The target is a bacterial transcriptional regulator of the MarR family.

Target sequence: MNEDMVFKRFFIISRLHFHIVHDELEKHDIHPGQPPLLMLVAKNEGITQNLIARKLNVSPATVAIMLRRMEKSGLIQREQDESDRRFQRVYLTDKGSHMAEILKSKMEKVEKIAMDGFSSSEKDQFLKFLDRIIENLKKHTKEWCHD

Starting binder sequence: MEPSEDEEMINFYILQALMGVFDALAEKMSSSDLSEEDFRVYFSIFRAIRRVASYLKRVSPSLAYEAEWLLGLIDDAIEILREKYRASR

Co-folded model of the target and the binder:
């Protein structure tokens, strides 16, 4: 394995970020759901199960199991869609909203820690480099964007 | 002894593969016309991926939280499959 590979560094960064963010949730004695799912619902209250499945790139059956667990943990609640009874709309509970605020606040703090010592121009340039990598990879995948 | 960064990358890859198997199996078991053989095979696969996820939770501090989340999903899926099996008898 080449130690200079950019993607090995992305892996290390993602694991450190995950650890630091989730360490705070354990301190609050909160049973976390899948963080991407929790934040997705927080941003889109009333989102349907089908749209969750598309955005997370997993089957609707998997989303149903995930939501069942999060509902048992008191993080979300579901309502049947009045326009189509096959769909359920997902909302955060008070506990889920509180946990989402904690997670968002921690993510913002970790961002500041990770970017400590960077100037505004350095951060702007780094973001441009990351966007170039994203664009290059998108050219080689048909499944990156849901249609 | 903590695994190396390279070992953790391999373990992360294994965990992602388990998630993929779980996702495919969750979709298959949602069918309304499962045979006796389908039930037997799906139980066997869920139990197998549960064993691997349990191993990853024990040996990988960096993946333990994600492995525990997957273990919970697998246990719930096994209960759903068990309920379907009893209803099909």
């Amino acid at each position: 394995m080449n130690e200079d590979m950019v993607f090995k560094r992305f892996f290390i960064i993602s694991r450190l970020h995950f650890h630091i963010v989730h360490d705070e949730l354990e301190k609050h004695d909160i049973h976390p759901g899948q963080p991407p799912l929790l934040m997705l619902v927080a941003k889109n209250e009333g989102i349907t199960q089908n749209l969750i499945a598309r955005k997370l790139n997993v089957s609707p059956a998997t989303v149903a199991i995930m939501l069942r667990r999060m509902e048992k943990s008191g993080l979300i609640q579901r309502e049947q869609d009045e326009s189509d009874r096959r769909f359920q709309r997902v909302y955060l509970t008070d506990k889920g909203s509180h946990m989402a605020e904690i997670l968002k606040s921690k993510m913002e703090k970790v961002e500041k820690i990770a970017m400590d010592g960077f100037s505004s121009s350095e951060k702007d340039q780094f973001l441009k480099f990351l966007d170039r990598i994203i664009e290059n990879l998108k050219k080689h995948t048909k499944e990156w964007c849901h249609d | 002894m903590e695994p190396s960064e390279d070992e953790e990358m391999i373990n992360f890859y294994i965990l992602q593969a388990l998630m993929g198997v779980f996702d495919a199996l969750a979709e298959k078991m949602s069918s309304s016309d499962l045979s006796e053989e389908d039930f037997r095979v799906y139980f066997s696969i869920f139990r197998a991926i549960r064993r691997v996820a349990s191993y990853l939770k024990r040996v990988s501090p960096s993946l333990a939280y994600e492995a525990e989340w997957l273990l919970g999903l697998i246990d719930d899926a096994i209960e759903i499959l068990r309920e379907k099996y009893r209803a099909s008898r």

Nothing here was measured: all structures and effects on binding are computational predictions.

Q: Would Y65→P + W69→Y hurt how this binder sticks to the target?

A: No, it is predicted to help. Both swaps sit in the binder's third helix. P65 keeps tyrosine's contacts with target F18 and P32 but loses H22. Y69 stays against target G33 and trades Q34, M66 and R69 for H31. Smaller rings may fit better along this target loop, though neither swap can be credited alone. This variant becomes the parent sequence.

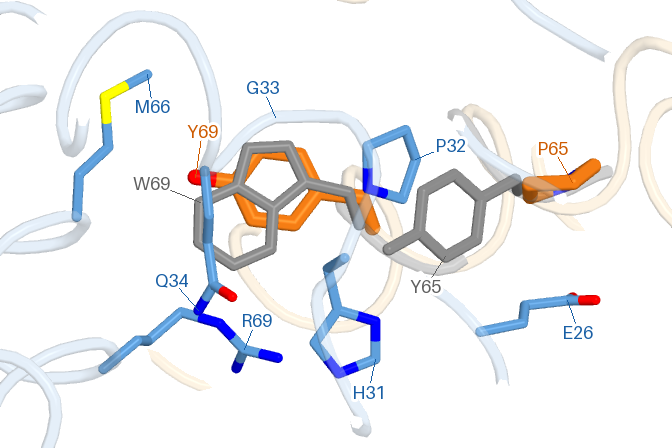
W69→Y + Y65→P near target H31, P32 and G33, with old side chains gray, new ones orange and target residues blue. Each close-up shows one of several predicted models, with close polar atoms joined by dashes; some don't hold up in repeat predictions, and the text doesn't count them.

Q: Should I prioritize S30→D + Y69→I when choosing which binders to make?

A: No, predicted binding falls. D30, in the first helix, moves into closer contact with target A61, while I69 exchanges target H31 for P32. The backbone of binder S62 also loses its hydrogen bond to target R15. A branched side chain may follow the loop less well than tyrosine's flat ring.

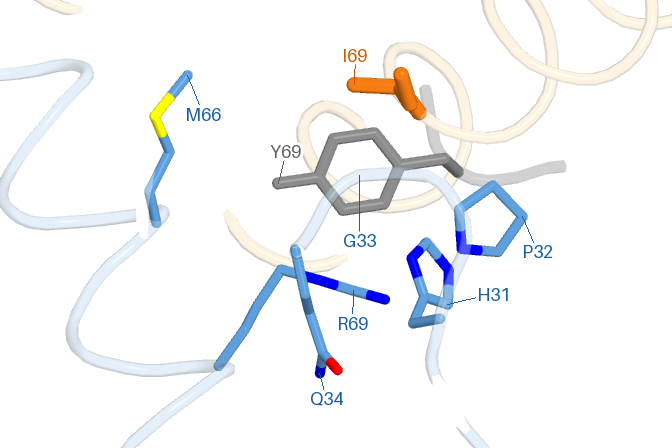
Y69→I beside target H31, P32 and G33.

Q: Would the E8→I + L73→S variant outcompete the parent sequence for the target?

A: No, it is expected to lose badly. I8 gains a hold on target F11, but where leucine rested against target M66 and R69, little S73 only grazes I65 and R69. Binder I80 also leaves target I65. Removing so much side chain from the third helix probably leaves this patch poorly filled.

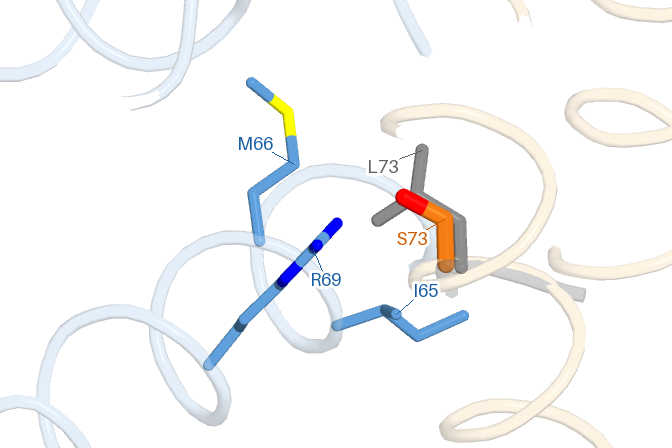
L73→S facing target I65, M66 and R69.

Q: Would E66→D + D76→K weaken the binder's hold?

A: Yes, it is predicted to hurt a great deal. The shorter D66 keeps the salt bridge to target R15 but loses F18. K76 gives up the salt bridge to target R69 and brings a positive charge close to R68. Repulsion is a likely contributor, and binder G72, L73 and I80 lose contacts too.

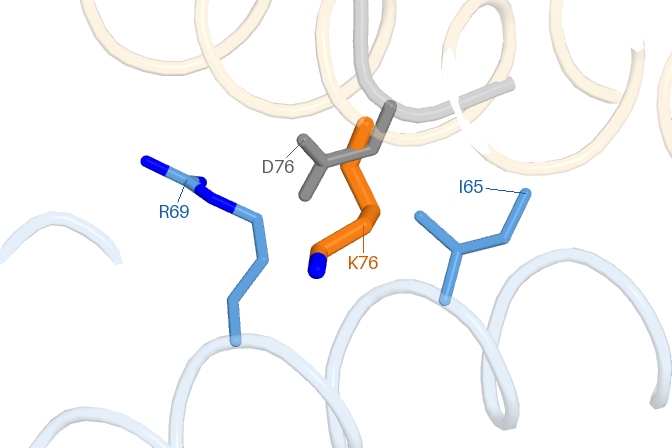
D76→K near target I65 and R69.

Q: Does E66→L + Y69→W deserve priority?

A: No, modelled binding drops. L66 lies against target F18 and P32 but cannot pair with R15, and the restored tryptophan keeps G33 while losing H31. Binder E5 takes up a salt bridge to target R15, which apparently does not compensate.

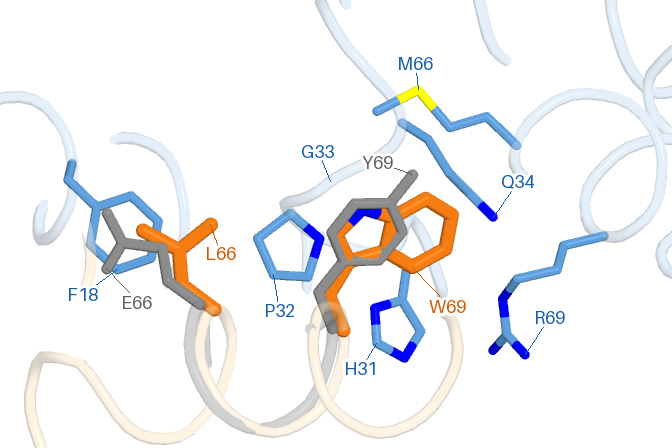
E66→L + Y69→W among target F18, H31, P32 and G33.

Q: Would E5→D + E66→S beat the parent sequence?

A: No, it is predicted to lose. D5, early in the first helix, switches its salt bridge from target K8 to R15 and touches I12. S66 loses its own bridge to R15 and only brushes F18, while binder S62 loses its backbone bond to R15. Pairing that arginine from elsewhere seems a poor substitute.

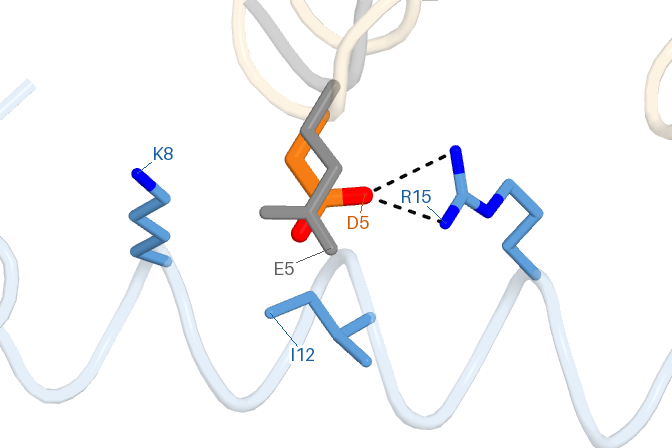
E5→D near target K8, I12 and R15.

Q: Would E5→H + E66→F hurt binding?

A: Yes, in the prediction it does. H5 hydrogen-bonds to target R15, and F66 settles against target F18 and P32. However, the salt bridges these positions made to K8 and R15 disappear, as does binder S62's bond to R15. Hydrophobic contact may not repay the lost polar pairings.

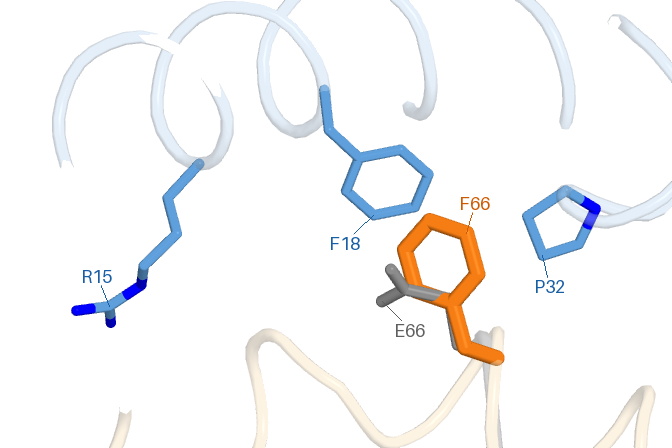
E66→F beside target R15, F18 and P32.

Q: Should M9→W + I80→W move up the list to make?

A: No, computed binding falls. W9 meets target M1 and F11, just as methionine did, and W80 meets target I65, as isoleucine did. The extra bulk finds no new partners, and the contacts do not explain the decline.

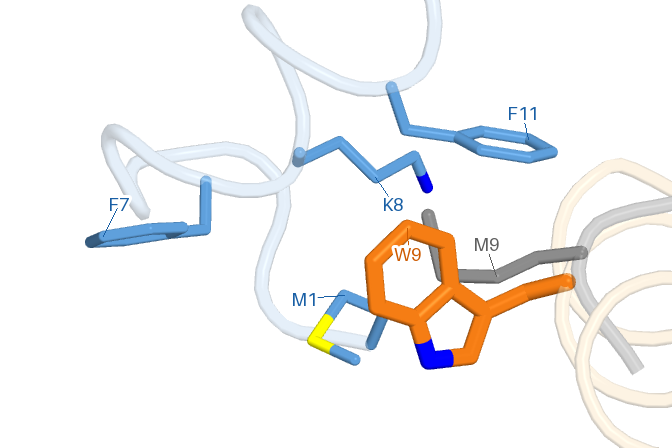
M9→W near target M1, K8 and F11.

Q: Would D6→N + L63→V outcompete the parent sequence?

A: Plausibly not; they are evenly matched in the prediction. Neutral N6 gives up the salt bridge to target K8, and V63 only skims target R15, like the leucine before it. That bridge at the edge of the interface appears dispensable. The parent sequence stays.

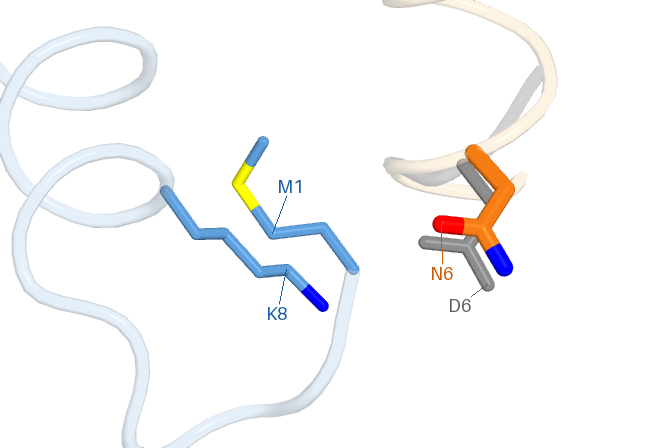
D6→N next to target M1 and K8.

Q: Would D6→Y + Y69→R loosen the binder's grip?

A: Yes, a large loss is predicted. Y6 abandons target K8 and finds no lasting partner. The new arginine keeps target G33 but loses H31, and binder L73 slips off target R69. Since losing the K8 bridge was tolerated with N6, suspicion falls on replacing the ring at 69 with a flexible, positive side chain.

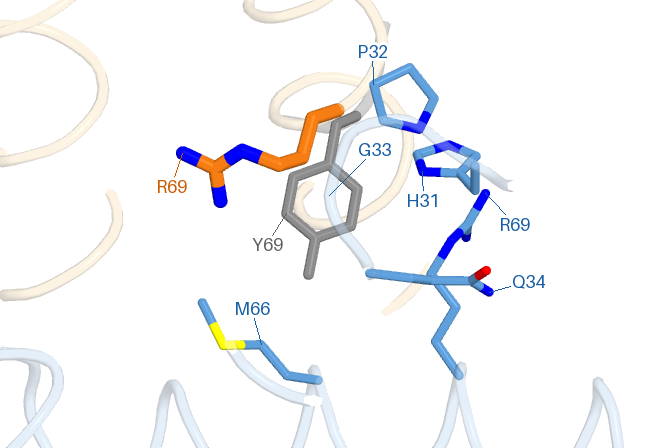
Y69→R near target H31, G33 and R69.

Q: Is L73→Q + D76→V worth prioritizing?

A: There is no particular reason to; predicted binding is about the same. Q73 loses target M66 but lies along R69 and hydrogen-bonds to it. V76 trades the R69 salt bridge for contact with target I65, R68 and R69, while binder E79 pairs with R68. These gains may offset the losses, suggesting that this patch accepts more than one chemistry. Neither swap is kept.

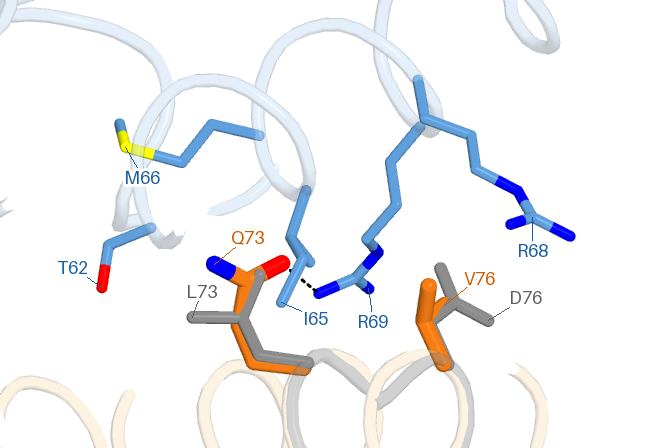
L73→Q + D76→V facing target I65, M66, R68 and R69.

Q: Would D23→G + E66→F win against the parent sequence?

A: No, it is expected to lose by a wide margin. In the first helix, D23 touches target V58 and hydrogen-bonds to T62 and to both the side chain and backbone of S59. Glycine can do none of this and may also loosen the helix. F66 again forfeits the bridge to target R15. The loss is larger than with E5→H + E66→F, which suggests that D23 matters.

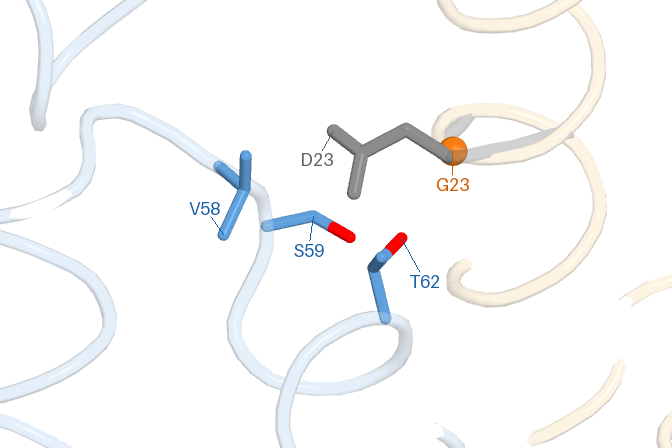
D23→G beside target V58, S59 and T62.

Q: Would E8→Y + E66→D hurt attachment to the target?

A: Yes, it is predicted to. Y8 leans on target R15 and binder E5 pairs with it, but D66 loses that salt bridge this time and makes only glancing contact with target F18 and G33. Both D66 variants lose their hold on F18, so glutamate's length probably matters along with its charge.

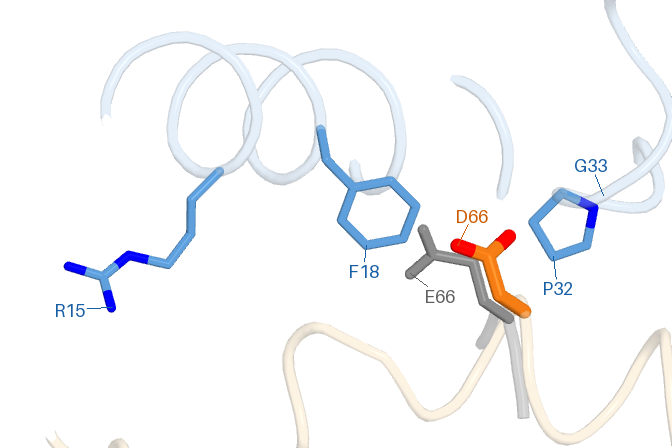
E66→D near target R15, F18 and G33.

Q: Should I prioritize E27→D + G72→M?

A: Yes, predicted binding rises. D27 stays against target S59. At 72, glycine's backbone bond to target R69 gives way to a methionine that lies against both H31 and R69. Binder Y69 gains target Q34, although P65, L73 and D76 shed some contact. Methionine plausibly fills space that glycine left empty, but neither swap is tested alone. This variant becomes the parent sequence.

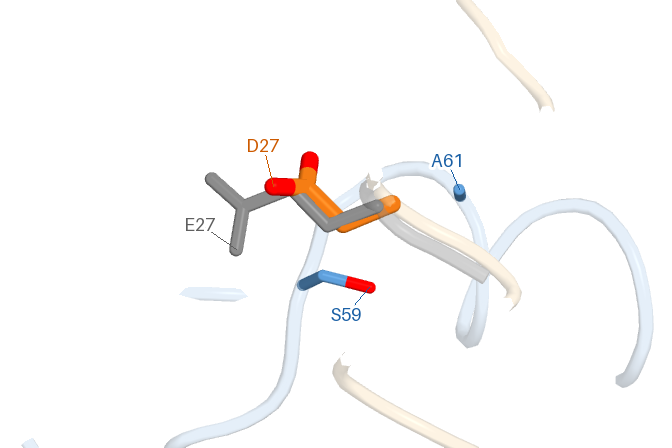
E27→D beside target S59 and A61.

Q: Would E5→Y + E8→K outcompete the parent sequence?

A: Plausibly not; their modelled binding is similar. Y5 replaces the salt bridge to target K8 with contact against K8 and I12, perhaps an even trade. The new lysine, like the glutamate before it, hardly reaches target F11. The parent sequence stays.

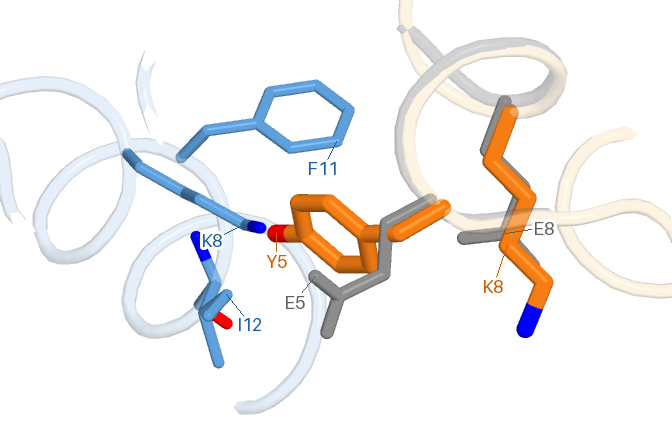
E5→Y + E8→K near target K8, F11 and I12.

Q: Would F22→R + E66→R hurt how the binder sticks?

A: Yes, it is predicted to hurt severely, and the variant cannot be placed reliably on the target, so its contacts are unknown. In the parent sequence, F22 covers target I65, while E66 pairs with target R15 and touches F18 and P32. Arginines would presumably suit neither the hydrophobic spot nor the positive one.

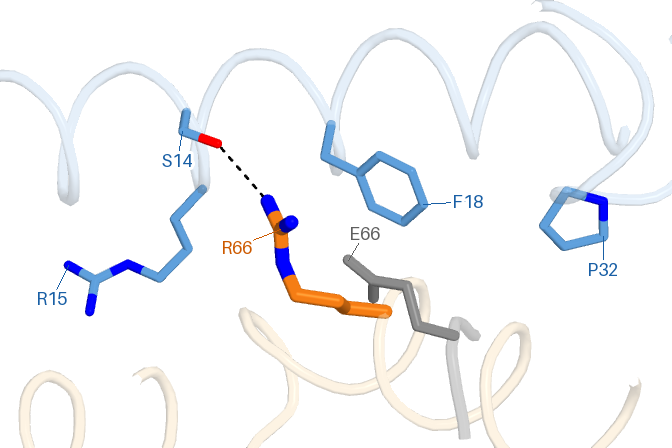
E66→R with target R15, F18 and P32.

Q: Which design comes out best overall?

A: The one carrying Y65→P + W69→Y + E27→D + G72→M. It is predicted to bind better than the start, and its interface is modelled with confidence.

Final binder sequence: MEPSEDEEMINFYILQALMGVFDALADKMSSSDLSEEDFRVYFSIFRAIRRVASYLKRVSPSLAPEAEYLLMLIDDAIEILREKYRASR

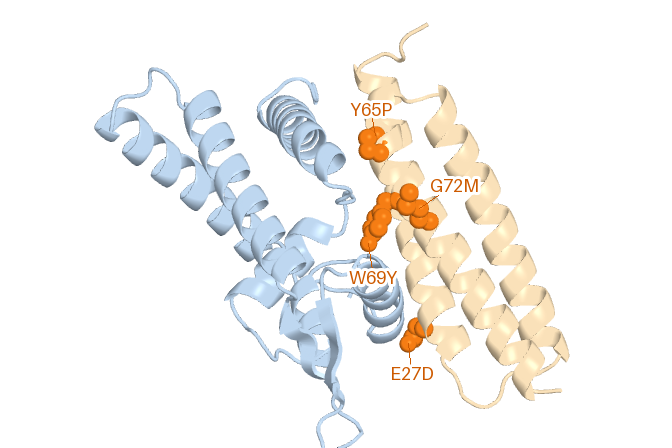
The whole final complex, with the target pale blue, the binder pale orange and side chains that differ from the start as orange spheres.

Q: What does this target want from a binder?

A: The predictions favor hydrophobic contact supported by well-placed acids, though every variant changes swaps in pairs, so single-position lessons are inferences. In the binder's first helix, keep D23 for hydrogen bonds to target S59 and T62, F22 against I65, and M9 and F12 against F11. In the third helix, keep glutamate at 66, long enough to pair with target R15 while touching F18, and preserve S62's backbone bonds to R15 and H19. The best design sets P65 against target F18 and H22, Y69 along the H31–Q34 stretch, and M72 against H31 and R69.

Binder L73 + D76 and Q73 + V76 appear about equally suited to the patch around target R69, and the salt bridges to target K8 look negotiable. The predictions argue against positive charges near the target's arginines, very small side chains at binder positions 23 and 73, and tryptophans at 9 and 80 that add bulk without new partners.